# Tuning an antibody against a Paenibacillus DUF3221 protein

The surface this antibody Fv covered, on a DUF3221 domain-containing protein from Paenibacillus, was mostly loops, mixing hydrophobic patches with acidic side chains. It included the end of the target chain and a helix bearing neighboring positive and negative charges.

Target sequence: MKIFALLLTVLLTFSGCSSMESEGGAQRTEIIGNVTAEQLLAREPGADIFQWEGLVYLNAEEIEWVQEEELEPGDLVGTIQQVYEQNRPFVDGMATVLPEGTEIYESKPHLGPILLAKKGDTYIKYLALIEG

Starting antibody: VH: DVQLQESGPSLVKPSQTLSLTCSVTGDSITNTTNSWIRKFPGNRLEYMGYVNRRDGALYNPSLKSRISITRDTSKNQYYLDLNSVTTEDTATYYCANVARAYWGQGTLVTVSA VL: DIVLTQSPATLSVTPGNSVSLSCRASQSVLFYLHWYQQKSHESPRLLIKATDILISGIPSRFSGSGSGTDFTLSINSVETEDFGMYFCQQSMAYPFTFGGGTKLEIK

Co-folded model of the target and the binder:
Amino acid sequence: MKIFALLLTVLLTFSGCSSMESEGGAQRTEIIGNVTAEQLLAREPGADIFQWEGLVYLNAEEIEWVQEEELEPGDLVGTIQQVYEQNRPFVDGMATVLPEGTEIYESKPHLGPILLAKKGDTYIKYLALIEG
Amino acid sequence: DVQLQESGPSLVKPSQTLSLTCSVTGDSITNTTNSWIRKFPGNRLEYMGYVNRRDGALYNPSLKSRISITRDTSKNQYYLDLNSVTTEDTATYYCANVARAYWGQGTLVTVSA
Amino acid sequence: DIVLTQSPATLSVTPGNSVSLSCRASQSVLFYLHWYQQKSHESPRLLIKATDILISGIPSRFSGSGSGTDFTLSINSVETEDFGMYFCQQSMAYPFTFGGGTKLEIK
């Protein structure tokens, strides 16, 4: 069941509609690259994300193909340094939901776009927003 | 300016391994997404996979048992190995960083007896 | 795999007219839908990322819209340089997939 994708679609649609209409249909122009945290948050202000080594990672608990991967924590890659506050640049080590000090691990087996955030005795999978 | 250039054989026999090199100039591949994409006759595009920082890789499941994408950051090159090819692997192969819109010119590989 | 279905397969247009190209996904890709142009003997060129974000250097006559499963690329006042193939691509679900393409040609 792809319920997670449908729920995210509804949230993005509702959150983004008024912004697009308030812009009067103006075309947004951005520098080439992967989707940034600011671009994502403009469309989905409540997104559970963090930024690490220049990539935005999205909570993947409701992304079915990610949850089907049987992954364990590998090496510790770092910790969340600070919680994002509106009107500041989003930088590496910031998170919108994960608290400061949260440990971030590589996946084992190593899948390039997935990192694991430790929450108590469990791990939450996060998916890098890589456009290729 | 950044340039990507594919190199390798243009003709491969069935059951052999197709090996391609992407040579990158003008930027380092150390912290980039280093992708391979192919275009079949009839204009169908397939994302094959990538290798990125810390040698993280992600492969198309349809190719997982046959594909390997690797890199050599000292040479600023990355590589595609596709094992056990068939005529259905005939395609134009591109190396790319899609998000940054850097693409090679593409190289046609024909798999034929 | 998420299947992206593009329609029409071929679109004939007189320069100066406006067109819309459709991309429909077999399941939601949220807003992670990107548009490419590919002219004969060239590599794909990214036009629009994430549904509606126009890439720097792409003419403002190009725009994107949609969400979830239904997406549109619009070209206002088509110019002769716009003829070629157009592909949509999703990056929400692995494996990433492309649509079958729409050929934009002179009428």

All structures and binding effects here were predicted by computation, not measured. Numbering is sequential along each chain. Antibody residues are marked heavy-chain or light-chain, and their contact partners belong to the target. Each step modified the working design, the best one so far.

## Step 1: light-chain L30R and L54R

Neither light-chain leucine had a steady target contact. Replacing both with arginine was computed to be favorable, and the pair was kept. The pose shifted, and light-chain Arg30 formed a salt bridge with Glu44, while light-chain Arg54 found no partner. The new charge pair plausibly helped, though it was not tested alone.

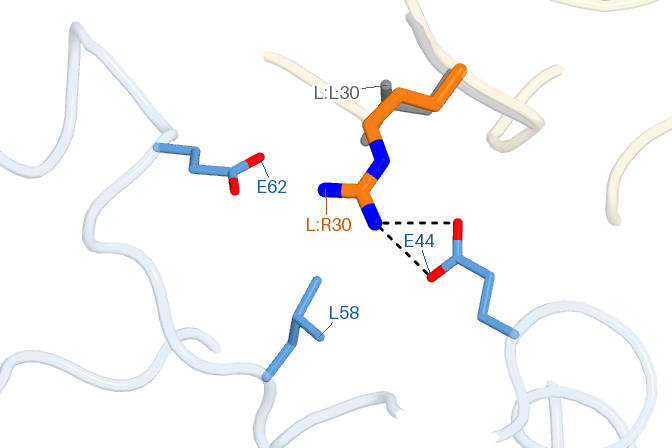
Light-chain L30R near Glu44, Leu58 and Glu62, with the old side chain gray, the new one orange and target residues blue. Each close-up shows one of several predicted models, with close polar atoms joined by dashes; the text follows the consensus of the predictions, so the two can differ.

## Step 2: heavy-chain T33S and L58V, light-chain F31Y and S91D

Heavy-chain Thr33 grazed Ile130, and heavy-chain Leu58 lay against Leu111 and Pro113. Light-chain Phe31 covered Leu40, Arg43 and Glu44, while light-chain Ser91 brushed Ile130 and Glu131. The set was computed to be strongly unfavorable and was dropped. No reliable pose emerged, but aspartate beside Glu131 may have caused repulsion.

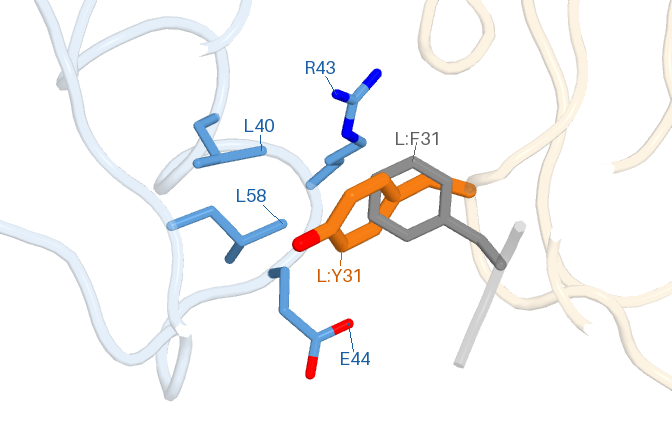
Light-chain F31Y with target Leu40, Arg43, Glu44 and Leu58.

## Step 3: light-chain R30L and D52G

Light-chain Arg30 and Asp52 formed salt bridges with Glu44 and Arg43, respectively. Removing both was computed to be unfavorable, so they stayed. The variant could not be placed confidently, perhaps because it no longer complemented the helix's charges.

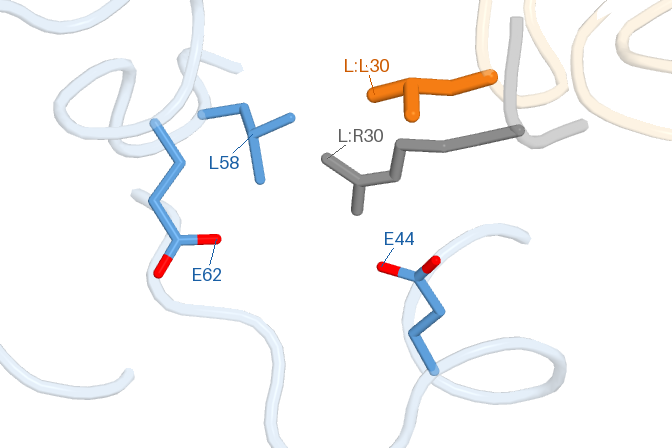
Light-chain R30L with target Glu44, Leu58 and Glu62.

## Step 4: light-chain H34K and A50W

Light-chain His34 rested against Glu131, and the light-chain Ala50 backbone hydrogen-bonded to Arg43. The computed effect was neutral, leaving the working design unchanged. The lysine formed a salt bridge with Glu131, and the tryptophan covered Val35, Gln39, Leu40 and Arg43. However, the pose shifted, and contacts lost at Val77, Ile31 and Leu129 may have offset these gains.

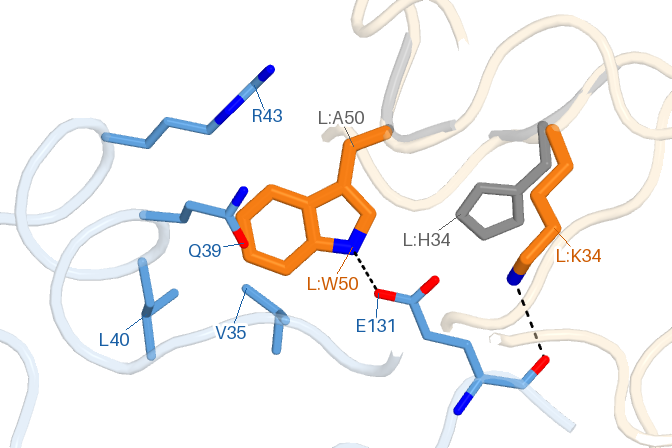
Light-chain H34K and A50W with target Val35, Gln39, Leu40, Arg43 and Glu131.

## Step 5: light-chain D52Y and S91D

Light-chain Asp52 paired with Arg43, and light-chain Ser91 skimmed Ile130 and Glu131. These substitutions were computed to be strongly unfavorable and were discarded. Without a trustworthy pose, one can only suspect the lost salt bridge, an acid crowding Glu131, or both.

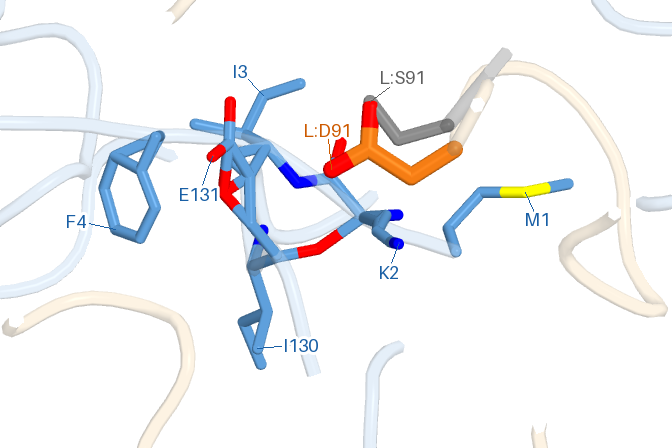
Light-chain S91D overlaid on the earlier pose, with target residues including Ile130 and Glu131.

## Step 6: heavy-chain L58S and A99M

Heavy-chain Leu58 contacted Leu111 and Pro113, while heavy-chain Ala99 made backbone hydrogen bonds with Gly33 and Asn34. Computed to be unfavorable, the pair was set aside. Its pose was uncertain. Serine may have sacrificed hydrophobic contact, or methionine may have obstructed the close backbone approach.

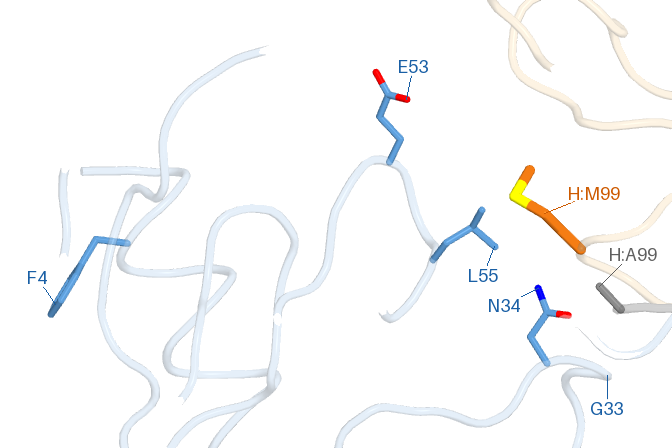
Heavy-chain A99M with target residues including Gly33 and Asn34.

## Step 7: heavy-chain V98I, light-chain I53L

Heavy-chain Val98 sat against Glu131 and Gly132, and light-chain Ile53 against Gln39. The pair was computed to be favorable and entered the working design. Both positions kept their partners in a shifted pose, and heavy-chain Ile98 added a backbone hydrogen bond with Gly132. Small shape changes may have seated the target's tail better.

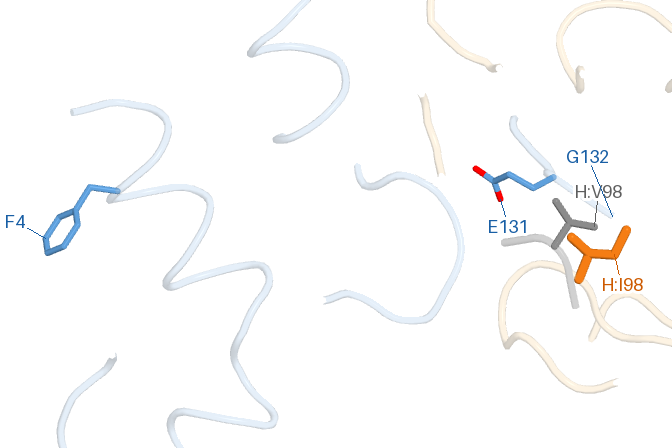
Heavy-chain V98I with target Phe4, Glu131 and Gly132.

## Step 8: light-chain L53D, Y94L and F96L

Light-chain Leu53 contacted Gln39, light-chain Tyr94 met Trp65, and light-chain Phe96 lay along Ile130, Glu131 and Gly132. The trio was computed to be strongly unfavorable and was rejected. As the pose moved, the aspartate hydrogen-bonded to Gln39 and light-chain Leu94 touched Trp65 and Pro113, but light-chain Leu96 hardly reached Glu131. Losing broad aromatic surfaces probably hurt, although the added charge could have contributed.

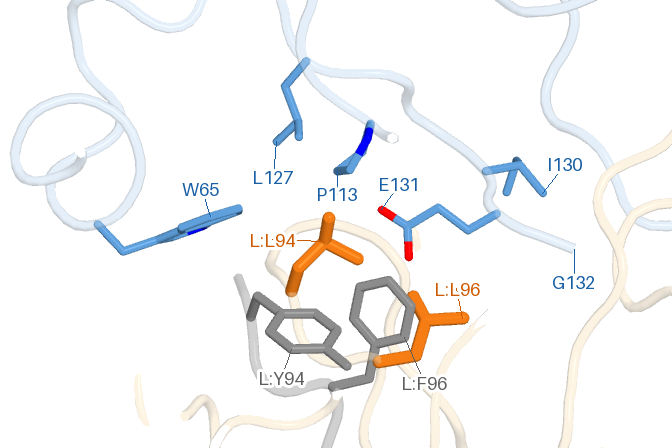
Light-chain Y94L and F96L with target residues including Trp65, Pro113 and Glu131.

## Step 9: heavy-chain N52F, light-chain A93G

Heavy-chain Asn52 only grazed Gly112, as light-chain Ala93 did Trp65. The computed outcome was essentially unchanged, and neither substitution was kept. The phenylalanine reached hydrophobic Leu55 and Ile130, but losses elsewhere, including light-chain Gln89's hydrogen bond to the Glu131 backbone, may have canceled any benefit.

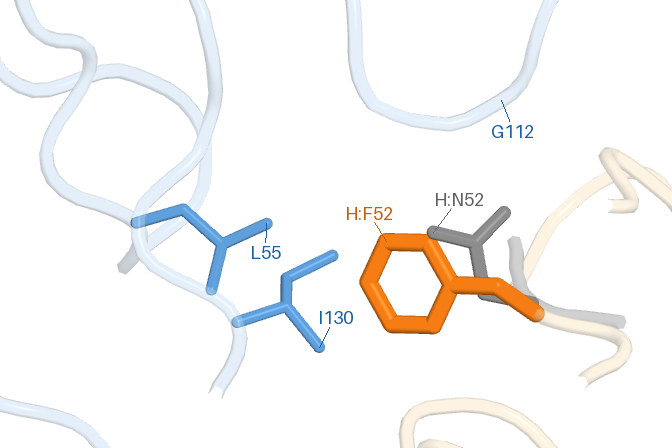
Heavy-chain N52F with target Leu55, Gly112 and Ile130.

## Step 10: heavy-chain N52F, light-chain M92L and Y94W

Heavy-chain Asn52 still skimmed Gly112, while light-chain Met92 and Tyr94 contacted Ile63 and Trp65, respectively. This combination was computed to be favorable and was carried forward. The phenylalanine covered Leu55, Gly112 and Ile130, the leucine's backbone hydrogen-bonded to Trp65, and the new tryptophan lay against Trp65. Larger rings plausibly suited these hydrophobic patches, though step 9 suggested that N52F might not suffice alone.

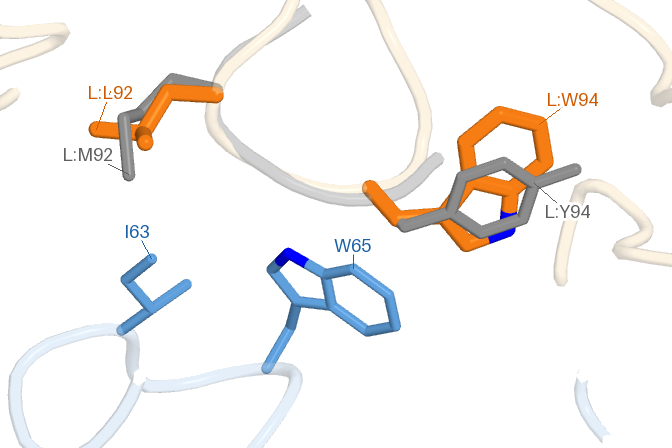
Light-chain M92L and Y94W with target Ile63 and Trp65.

## Step 11: heavy-chain R100N, light-chain T51A and S91T

Heavy-chain Arg100 leaned on Ile32, light-chain Thr51 brushed Arg43, and light-chain Ser91 contacted Glu131. The set was computed to be neutral and was not adopted. The asparagine grazed Ile32 and Gly33, the alanine lost contact, and the new threonine retained Glu131. The weakened contacts apparently mattered little.

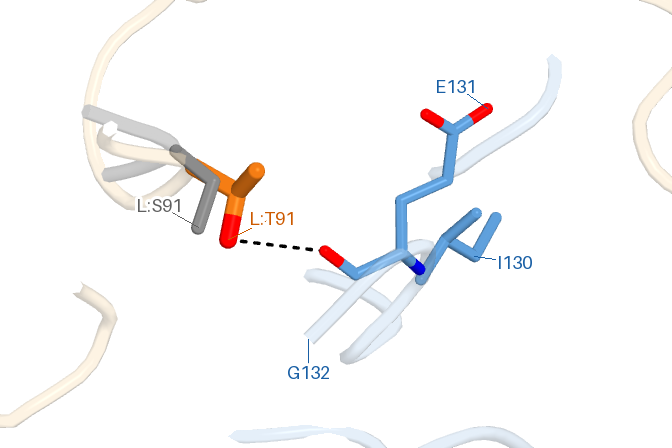
Light-chain S91T with target Ile130, Glu131 and Gly132.

## Step 12: heavy-chain N31K, light-chain A93G

Heavy-chain Asn31 had no steady partner, and light-chain Ala93 scarcely reached Trp65. Computed to be favorable, the pair joined the working design. The lysine likewise found no partner and the glycine only brushed Trp65, so contacts did not explain the gain.

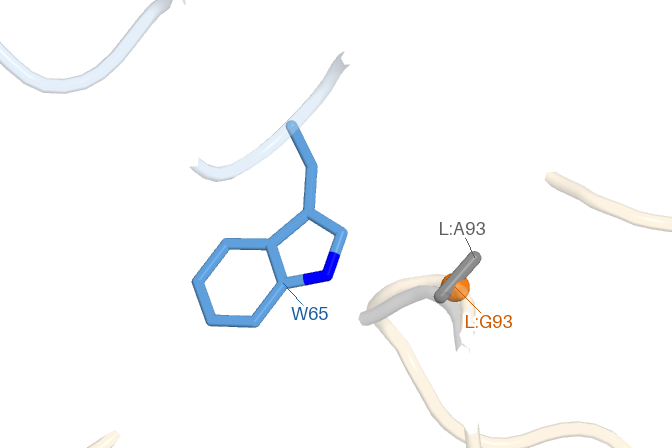
Light-chain A93G with target Trp65.

## Step 13: heavy-chain R54S and A57V, light-chain R30Y and F96L

Heavy-chain Arg54 formed salt bridges with Glu53 and Glu106 and a backbone hydrogen bond to His110, while heavy-chain Ala57 grazed Leu111. Light-chain Arg30 paired with Glu44, and light-chain Phe96 contacted Glu131. The set was computed to be unfavorable and was dropped. Serine and valine made no steady contacts, tyrosine hydrogen-bonded to Glu62, and leucine skimmed Glu131 and Gly132. Losing the salt bridges probably contributed.

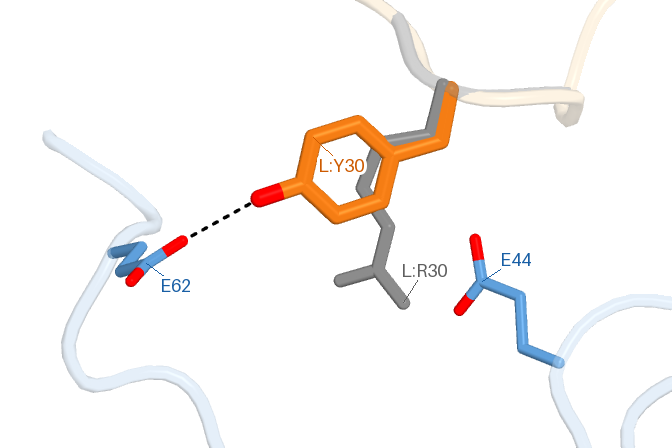
Light-chain R30Y with target Glu44 and Glu62.

## Step 14: heavy-chain I29V and G56D, light-chain I55L

Heavy-chain Ile29 had no steady contact, heavy-chain Gly56 brushed His110 and Gly112, and light-chain Ile55 met Ile32. Little changed in the computed outcome, so the working design stood. The valine and leucine behaved like their predecessors. The aspartate hydrogen-bonded to His110, but heavy-chain Arg54 lost its Glu106 salt bridge, possibly an even trade.

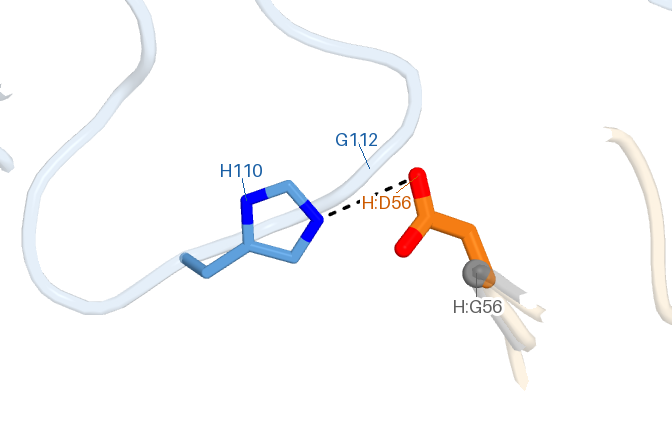
Heavy-chain G56D with target His110 and Gly112.

## Step 15: heavy-chain I29V and G56D, light-chain Y32L and S91T

Heavy-chain Ile29 and Gly56 began as in step 14. Light-chain Tyr32 rested on Leu129, and light-chain Ser91 grazed Glu131 and Gly132. Together, the substitutions were computed to be favorable and were retained. The aspartate again bonded to His110, the threonine settled against Glu131, the leucine lightly touched Val35 and Leu129, and the valine remained unpartnered. Only Y32L had not appeared in a neutral set. Its smaller side chain may have let neighbors settle, but a combined effect was also possible.

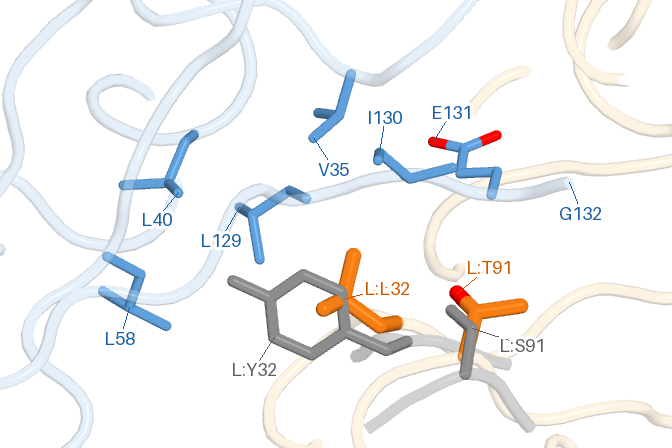
Light-chain Y32L and S91T with target residues including Val35, Leu129 and Glu131.

## Step 16: heavy-chain T33V, light-chain I55L

Heavy-chain Thr33 contacted Gly132, and light-chain Ile55 just reached Ile31. The pair was computed to be neutral and was left out. Valine added Ile130 and leucine sat closer against Ile31, suggesting that extra hydrophobic contact there offered little.

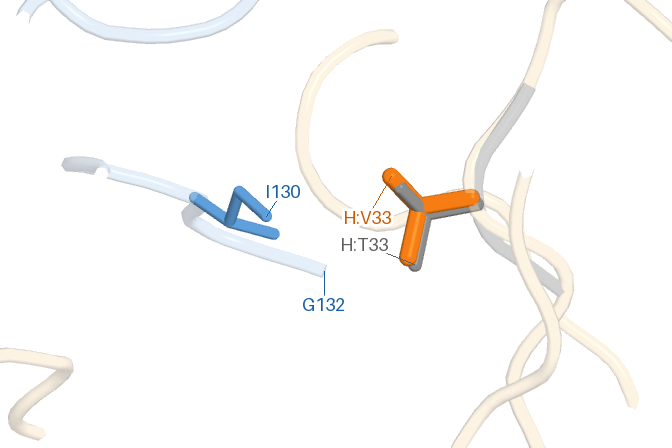
Heavy-chain T33V with target Ile130 and Gly132.

## The final design and what the target favored

The step 15 design was the best overall, computed to be far more favorable than the start, with a confidently predicted interface.

Final antibody: VH: DVQLQESGPSLVKPSQTLSLTCSVTGDSVTKTTNSWIRKFPGNRLEYMGYVFRRDDALYNPSLKSRISITRDTSKNQYYLDLNSVTTEDTATYYCANIARAYWGQGTLVTVSA VL: DIVLTQSPATLSVTPGNSVSLSCRASQSVRFLLHWYQQKSHESPRLLIKATDLRISGIPSRFSGSGSGTDFTLSINSVETEDFGMYFCQQTLGWPFTFGGGTKLEIK

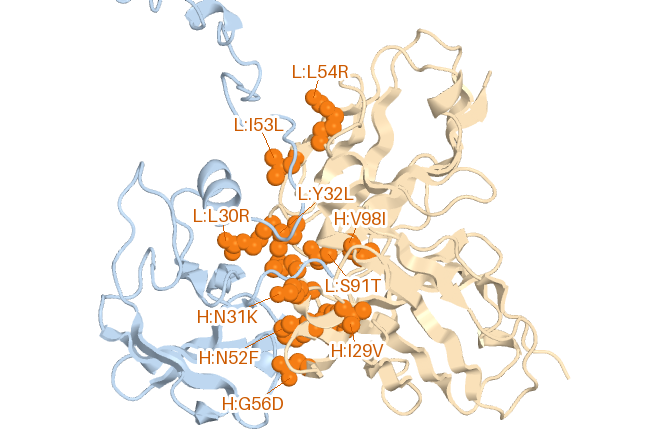
The final complex, with the target pale blue, the antibody pale orange and side chains differing from the start as orange spheres.

The predictions favored enclosing the target's Glu131 and Gly132 with hydrophobic heavy-chain Ile98, aromatic light-chain Phe96 and small, uncharged light-chain Thr91, while compact heavy-chain Ala99 bonded to the Gly33 backbone. They favored aromatic rings on the hydrophobic patches: heavy-chain Phe52 at Ile130, light-chain Phe31 at Leu40 and light-chain Trp94 at Trp65. Complementary charges completed the modelled interface, with light-chain Arg30 facing Glu44, light-chain Asp52 facing Arg43, and heavy-chain Arg53 and Arg54 facing Glu53.

The predictions disfavored combinations that put aspartate at light-chain 91 or 53, removed those charge pairs, replaced the light-chain 94 and 96 rings with leucine, or shrank heavy-chain Leu58. Because substitutions always came in groups, each single-position preference remained an inference.